# Editing a minibinder against Clostridium CheW

The target is the chemotaxis protein CheW from Clostridium.

Target sequence: MDKIENKILIFRLGEDRYSTNISEIERILEYTETVHIPDAPNFVEGVINYEGHVIPVLNLCKKFNLDCCNKDCKDFKIIVVKRENRKFGVIVNNVYEVSSVSDEMVEMVPSITLSEKNNYIKGLVKIDGKIIILLDMERLLSKEESDQIF

Starting minibinder sequence: GRYEKIVRETLKKFNLSEEKVKKIVEKFEEAMKEYGELPPEKQERIIIRIAVALFHPEIIRKLNQ

The predicted pose of the binder on its target:
């Protein structure tokens, strides 16, 4: 447990790199085709069967308004987000690696500057001369979005 | 306002629209009410974090150039 809390998973959405604390991840799945849900927000690709349960799968490229079109879906992964209830998956273009991070490498975004529209941005991580966003995966869905989907 | 100069100086290299700059100024002014007096270098870092929070990935791409 203690060894995991300073580790991040780095992944790609289109050409942009993002990250999240590995403790927020329950599982990484190979991509599988989703089943469409009517009346869901546009960033919901559909649902999958995950360990006998139906969970929604989000397309973060659509949620973040990124131009991430890829023709070959077999390189996609689905990150299952660790939650008490209302679990969901997230489609990413590629999972690169797990990296260890120290406190000096991380700069948190001040909470006073966040709203429900951007509270999923936890901070910034500086690795190998590059800056990447650290996401709070649990906050990817607002309360309103979660109620609409679940 | 009193913080507009440092926000604009900090964001100069990002070539952001006037609308985006004004929004960042607004949020920085709110943050400074809570933080009080800070050295300029700490102010600059907070300005960048606000810009990322509002306008990723545009800001991140420019930071990594």
């Amino acid at each position: 447990m203690d060894k995991i809390e300073n580790k991040i998973l780095i992944f790609r959405l289109g050409e942009d790199r993002y990250s999240t604390n590995i403790s927020e991840i329950e599982r990484i799945l190979e991509y599988t085709e989703t089943v469409h849900i009517p009346d869901a927000p546009n960033f919901v690709e559909g649902v999958i069967n995950y360990e006998g349960h139906v969970i929604p799968v989000l397309n973060l490229c659509k949620k973040f308004n990124l131009d991430c079109c890829n023709k070959d879906c077999k390189d996609f992964k689905i990150i299952v987000v660790k939650r008490e209830n209302r679990k969901f998956g997230v489609i990413v273009n590629n999972v690169y690696e797990v990296s260890s991070v120290s406190d000096e490498m991380v700069e948190m975004v001040p909470s006073i500057t966040l709203s429900e529209k951007n509270n999923y941005i936890k901070g910034l991580v500086k690795i190998d001369g590059k800056i990447i966003i650290l996401l709070d995966m649990e906050r990817l869905l607002s309360k309103e979005e979660s109620d609409q989907i679940f | 306002g009193r913080y507009e100069k440092i926000v604009r100086e900090t964001l100069k290299k990002f070539n952001l629209s006037e609308e985006k700059v004004k929004k960042i100024v607004e949020k920085f002014e709110e943050a400074m009410k809570e933080y009080g007096e800070l050295p300029p270098e700490k102010q600059e870092r907070i300005i960048i974090r606000i810009a990322v929070a509002l306008f990723h990935p545009e800001i991140i791409r420019k930071l990594n150039q």

All structures and outcomes here come from computed predictions, and none reflects a measured affinity.

Trial 1. The starting design, the initial running best, receives p.Tyr35Thr/p.Pro57Leu. Tyr35, in binder helix 2, rests on target Pro110, while Pro57, in helix 4, meets target Asp16 and Leu66. Predicted binding verdict: greatly worsened, so both edits are dropped. The variant cannot be placed reliably on the target. Losing the aromatic ring or changing the proline could be responsible.

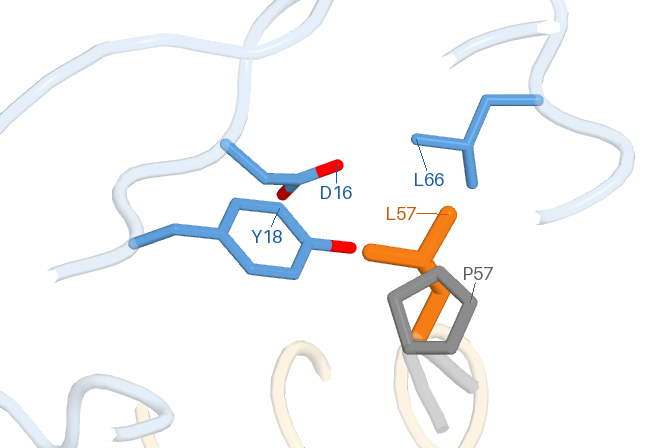
Binder edit p.Pro57Leu near target Asp16, Tyr18 and Leu66, with the old side chain gray, the new one orange and target residues blue. Each close-up shows one of several predicted models, with close polar atoms joined by dashes; a bond that most other predictions lack is treated as absent in the text.

Trial 2. The edit p.Ala53Leu enlarges a helix 3 residue that touches target Val109 and hydrogen-bonds through its backbone to target Asn118. With it in place, predicted binding is about the same as for the running best, and alanine stays. Leucine reaches target Asn118 and Ile121, but binder Arg49, Ile50 and Val52 each lose a contact, which may cancel any gain.

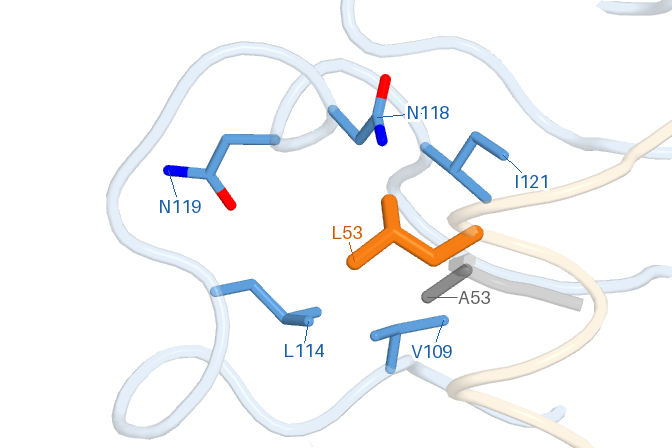
Binder edit p.Ala53Leu with target Val109, Asn118 and Ile121.

Trial 3. Next comes p.Arg49Met/p.Leu63Lys. Binder Arg49, in helix 3, forms a salt bridge with target Glu107, hydrogen-bonds to the Met108 backbone and touches Pro110. Binder Leu63, in helix 4, lies against target Ile131. If these edits go ahead, the running best is expected to be much the better binder, so neither is kept. No dependable complex emerges. Putting a charge against isoleucine is a plausible cost, though the two effects cannot be separated.

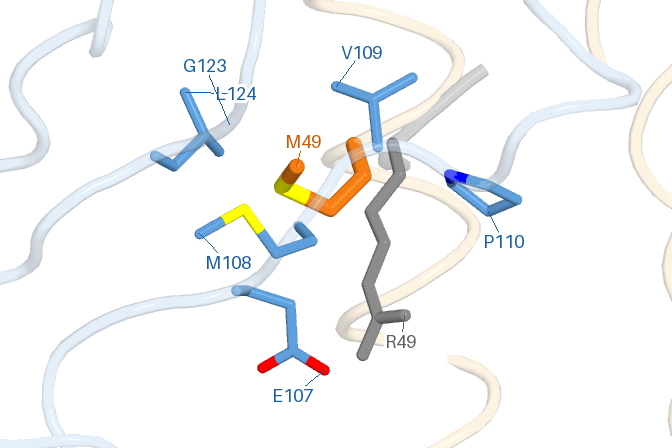
Binder edit p.Arg49Met with target Glu107, Met108 and Pro110.

Trial 4. In binder helix 2, p.Ala31Glu replaces a small residue that only grazes target Ile112 and Thr113. Once it is introduced, the design becomes a weaker binder in the prediction, and alanine stays. The binding position is uncertain, but a carboxylate may be poorly suited to this largely nonpolar patch.

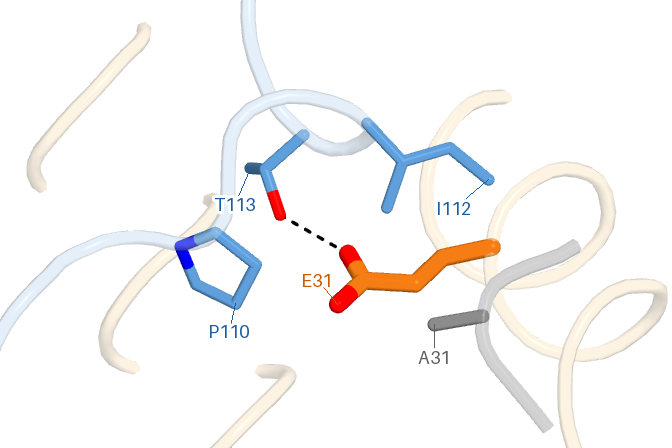
Binder edit p.Ala31Glu with target Pro110, Ile112 and Thr113.

Trial 5. The edit p.Glu34Val changes a helix 2 residue that leans on target Ile112. Predicted binding verdict: steady, and glutamate is retained. Valine touches the same isoleucine, suggesting that this contact needs no charge.

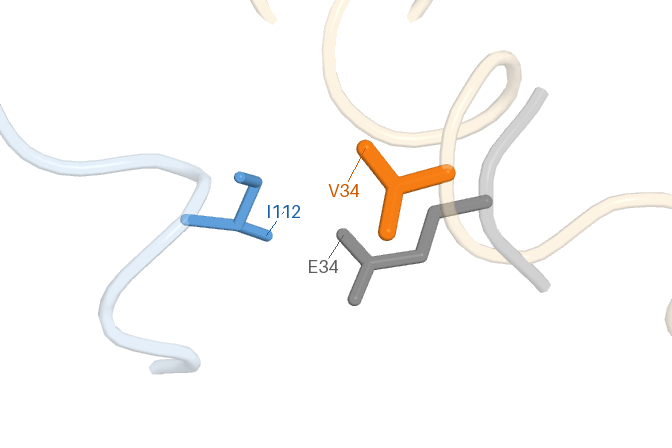
Binder edit p.Glu34Val beside target Ile112.

Trial 6. The edit p.Ala31Gln returns to the binder alanine at the edge of target Ile112 and Thr113. With glutamine in place, modelled binding is weaker than for the running best, and the edit is discarded. Again no reliable arrangement appears. Since glutamine is neutral, negative charge alone seems unable to explain the losses at this position.

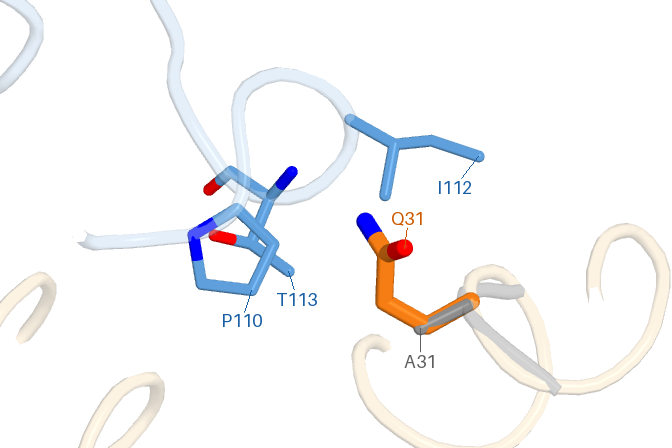
Binder edit p.Ala31Gln laid onto the earlier design's pose, with target Pro110, Ile112 and Thr113.

Trial 7. The pair p.Ala31Arg/p.Glu34Gln changes both that alanine and the binder glutamate touching target Ile112. If it goes ahead, the running best is expected to be matched, so the pair is not adopted. Binder Arg31 lies along target Ile112 and Thr113 and hydrogen-bonds to the Ile112 backbone, while binder Gln34 has no lasting contact. Binder Tyr35 gains a contact, and Arg49 and Val52 each lose one. Position 31 can apparently hold a long side chain in this combination, perhaps because arginine finds a backbone partner.

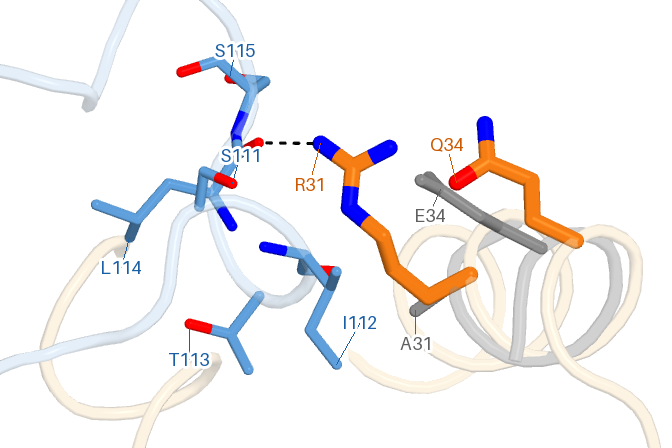
Binder edits p.Ala31Arg/p.Glu34Gln, the old binder laid onto the new pose, with target Ile112, Thr113 and Leu114.

Trial 8. In binder helix 3, p.Arg45Tyr replaces an arginine that forms a salt bridge with target Glu107. Once it is introduced, the design becomes a tighter binder in the prediction and takes over as the running best. Tyrosine only brushes target Glu107 and Met108. Elsewhere, binder Lys27 gains a hydrogen bond to the target Leu114 backbone and binder Tyr35 reaches target Ile112, while binder Arg49 and Val52 lose contacts. The benefit may come from this resettling, since the ring itself touches little.

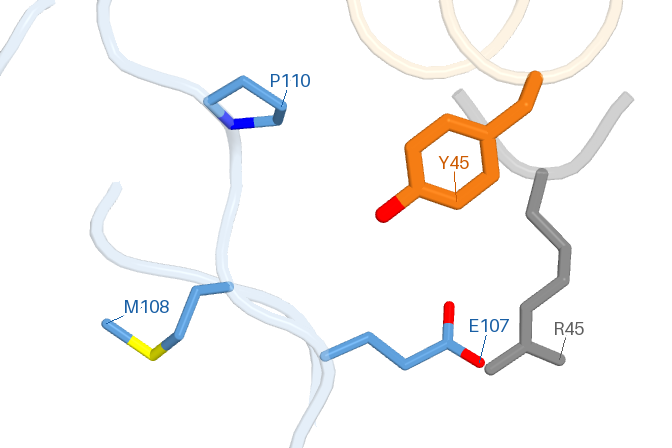
Binder edit p.Arg45Tyr with target Glu107, Met108 and Pro110.

Trial 9. The edit p.Ile50His alters a helix 3 residue seated against target Thr113. Predicted binding verdict: worsened, and isoleucine stays. Histidine still meets the threonine, but binder Lys27 loses its hold on target Thr113 and Leu114. A rigid, polar ring may fit here less well than a nonpolar chain.

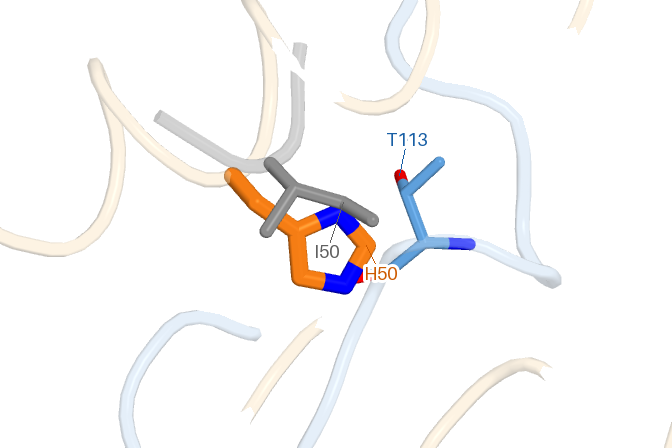
Binder edit p.Ile50His beside target Thr113.

Trial 10. The pair p.Leu63Trp/p.Asn64Glu changes the binder's C-terminal end. Leu63 touches target Ile131, and the loop residue Asn64 contacts target Lys130 and Ile131, hydrogen-bonding to the latter's backbone. With both edits in place, predicted binding is far weaker than for the running best, and they are dropped. No trustworthy complex forms. Tryptophan may be too bulky, or the loss of asparagine's hydrogen-bond donor may matter.

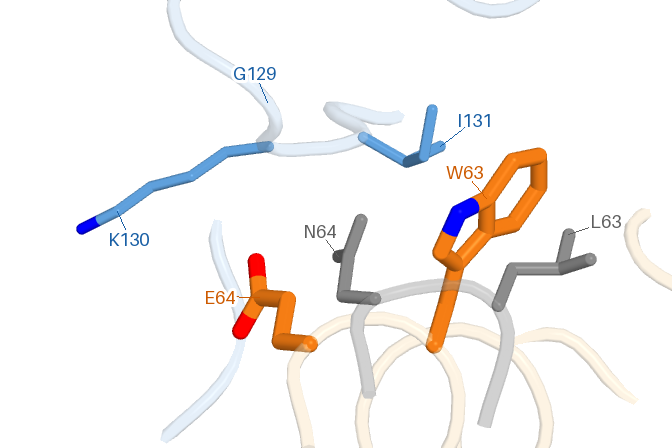
Binder edits p.Leu63Trp/p.Asn64Glu with target Gly129, Lys130 and Ile131.

Trial 11. The edit p.Lys42Arg affects a helix 3 residue with no persistent target contact. If it goes ahead, the running best is expected to be matched as a binder, so lysine remains. Arginine finds no regular partner either, which probably explains why the swap makes little difference.

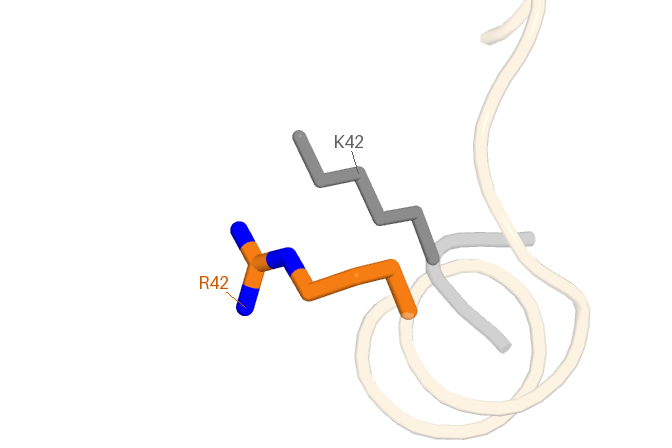
Binder edit p.Lys42Arg, with no target residue close enough to be drawn.

Trial 12. The pair p.Glu34Phe/p.Asn64Phe puts rings at binder positions that touch target Ile112 and target Lys130 and Ile131, respectively. Once it is introduced, the design is predicted to become a much weaker binder, and the pair is rejected. Its placement is unresolved. Both heavy losses involving binder Asn64 hint that its amide matters, but each includes a second edit.

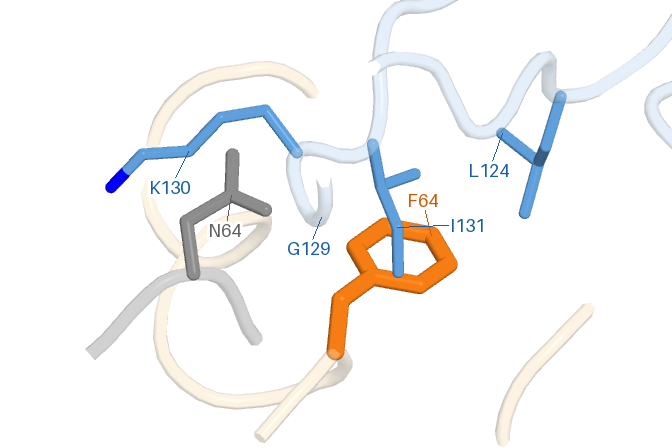
Binder edit p.Asn64Phe laid onto the earlier design's pose, with target Gly129, Lys130 and Ile131.

Trial 13. In binder helix 2, p.Lys27Val replaces a lysine that runs along target Thr113 and hydrogen-bonds to the Leu114 backbone. Predicted binding verdict: worsened, so lysine stays. Valine only skims the threonine. It probably lacks the reach, and its side chain cannot donate a hydrogen bond.

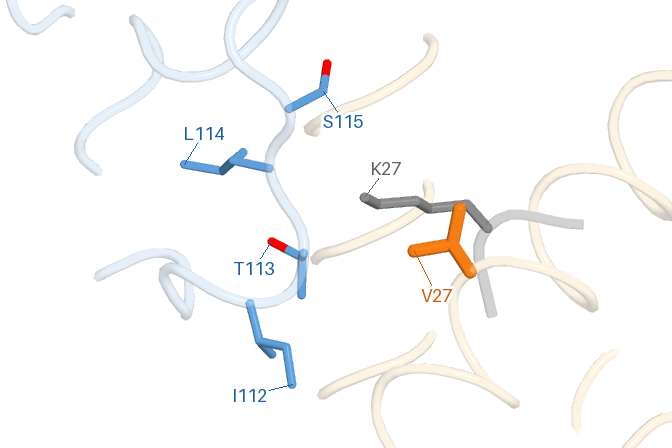
Binder edit p.Lys27Val with target Ile112, Thr113 and Leu114.

Trial 14. The edit p.His56Tyr changes a helix 4 residue nestled among target Tyr18, Phe64, Ile121 and Ile133, with hydrogen bonds to Tyr18 and Tyr120. With it in place, computed binding is weaker than for the running best, and histidine is kept. Tyrosine preserves the nonpolar contacts and the bond to target Tyr120 but loses the bond to Tyr18. Binder Lys27 also loses its backbone bond, while binder Arg61 gains contact with target Asp16. Histidine's compact ring, with two nitrogens, seems better matched to the pocket.

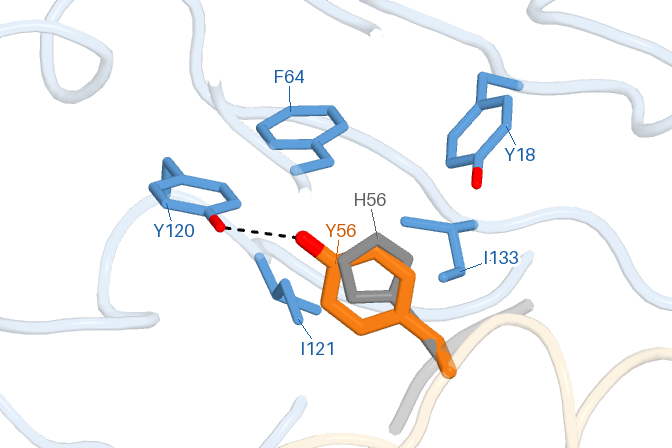
Binder edit p.His56Tyr among target Tyr18, Phe64, Tyr120, Ile121 and Ile133.

Trial 15. The edit p.Ile46Tyr enlarges a helix 3 residue that lightly touches target Thr113. If it goes ahead, the running best is expected to be the better binder, so isoleucine remains. The variant has no convincing placement. Crowding by the ring is possible, but there are no contacts to confirm it.

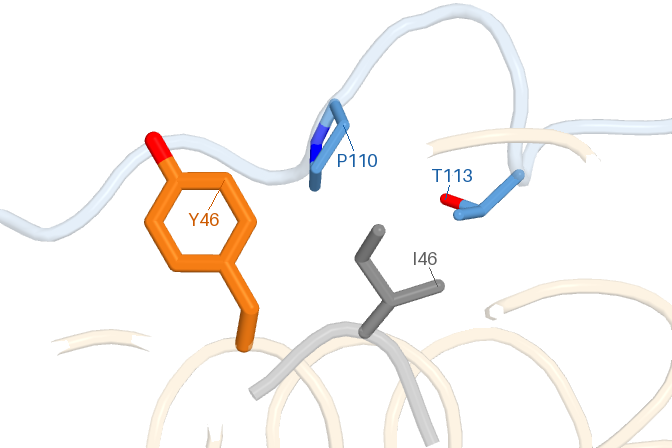
Binder edit p.Ile46Tyr near target Pro110 and Thr113.

Trial 16. The edit p.Ile50Met revisits the binder isoleucine resting on target Thr113. Once it is introduced, the design becomes a tighter binder in the model and is the new running best. Methionine keeps that contact, and binder Ile46 now settles against target Pro110, Ile112 and Thr113, although binder Lys27 and Glu34 lose contacts with this loop. A flexible, nonpolar chain may allow a closer fit than branched isoleucine or polar histidine. Lys27's bond is lost here too, so its loss alone is unlikely to explain the histidine result.

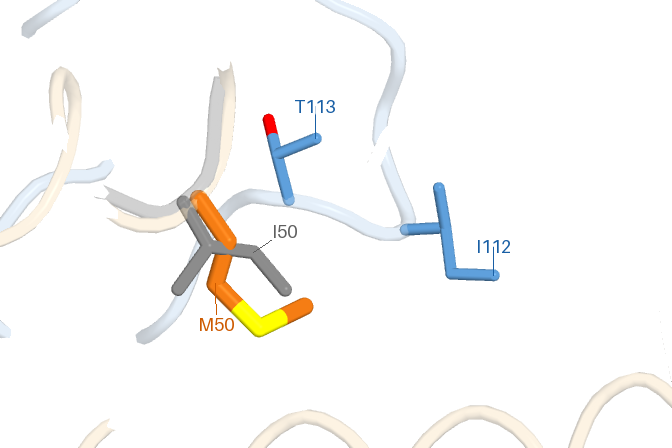
Binder edit p.Ile50Met with target Ile112 and Thr113.

Trial 17. The edit p.Arg49Val shortens a helix 3 residue that now forms a salt bridge with target Glu107 and touches Thr113 and Leu124. Predicted binding verdict: improved, and the edit joins the running best. The binder shifts, seating valine against target Glu107, Val109 and Leu124. Binder Lys42 takes up a salt bridge with target Glu107, and binder Lys27 and Glu30 engage target Ile112. Binder Ala31 and Tyr35 leave that isoleucine, and binder Tyr45 loses a hydrogen bond to target Glu107. A compact nonpolar residue probably suits this patch while another supplies the charge. The earlier methionine here came with a second edit, so it offers no clean comparison.

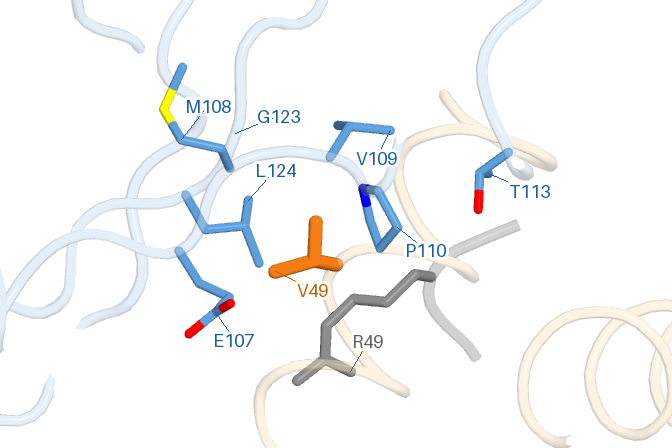
Binder edit p.Arg49Val with target Glu107, Val109 and Leu124.

Trial 18. The pair p.Leu54Thr/p.Ile60Leu alters binder Leu54, in helix 3 against target Thr113, and binder Ile60, in helix 4 against target Asp16, Tyr18 and Ile133. With both in place, predicted binding is weaker than for the running best, and neither is kept. Binder Thr54 just grazes target Asn118, while binder Leu60 meets target Ile131, Ile132 and Ile133. Binder Lys27 and Tyr45 lose hydrogen bonds to the target backbone. Either the smaller polar residue or leucine's different branching could disturb the fit.

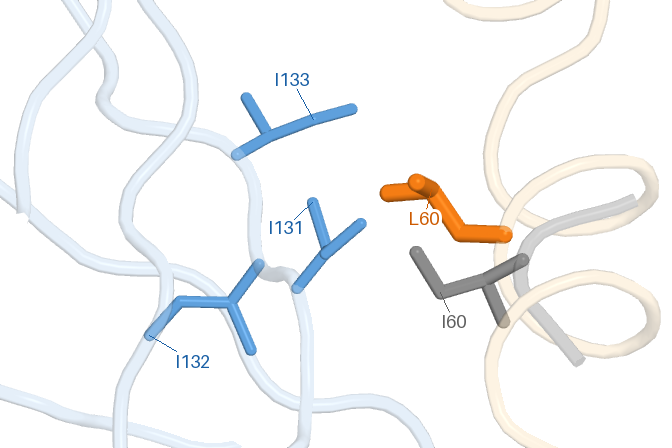
Binder edit p.Ile60Leu, the old binder laid onto the new pose, with target Ile131, Ile132 and Ile133.

Trial 19. The pair p.Lys42Arg/p.Pro57Lys changes binder Lys42, now paired with target Glu107, and binder Pro57, now only brushing target Phe64 and Leu66. If it goes ahead, the running best is expected to be outperformed, so both edits are carried forward. Binder Arg42 keeps the salt bridge and binder Lys57 lies against target Leu66. Binder Ala31 and Tyr35 reach target Pro110, and binder Tyr45 trades hydrogen bonds to the target backbone for contact with Ile131. Either edit may help: the earlier neutral test of Arg42 came before that position had a partner.

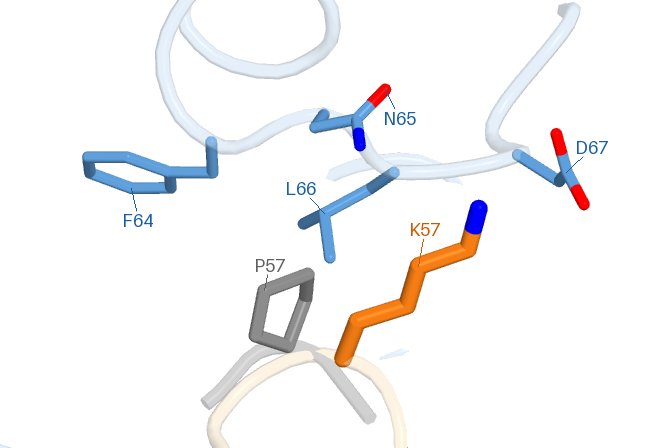
Binder edit p.Pro57Lys with target Phe64, Asn65, Leu66 and Asp67.

The overall best design carries p.Lys42Arg/p.Arg45Tyr/p.Arg49Val/p.Ile50Met/p.Pro57Lys. It is predicted to bind far better than the start, with a confidently modelled interface.

Final sequence: GRYEKIVRETLKKFNLSEEKVKKIVEKFEEAMKEYGELPPERQEYIIIVMAVALFHKEIIRKLNQ

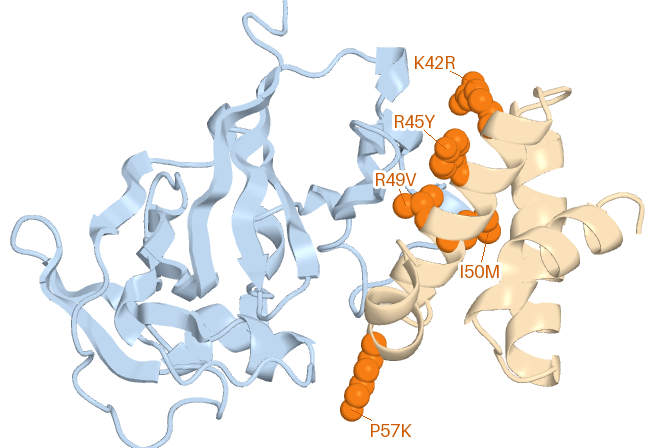
The whole final complex, with the target pale blue, the binder pale orange and side chains that differ from the start as orange spheres.

The predictions favor a mostly nonpolar face on binder helix 3. Tyr45, Ile48, Val49 and Val52 together cover target Val109, Ile121, Leu124, Ile131 and Ile133, while Ile46, flexible Met50 and Leu54 meet the target loop at Pro110 and Thr113. Target Glu107 appears well served by a positive residue at binder position 42, leaving position 45 aromatic and 49 small.

Around that core, the predictions favor a long hydrogen-bond donor at binder position 27 and histidine at 56, bonded to target Tyr18 and Tyr120. Binder Arg61 pairs with target Asp16, and binder Lys57 rests on target Leu66. Binder Ile60, Leu63 and Asn64 seem worth preserving against the target strand around Ile131 and Ile133, though they were changed only in pairs. The single substitutions to avoid in the binder, on these predictions, are valine at 27, glutamate or glutamine at 31, tyrosine at 46 or 56, and histidine at 50.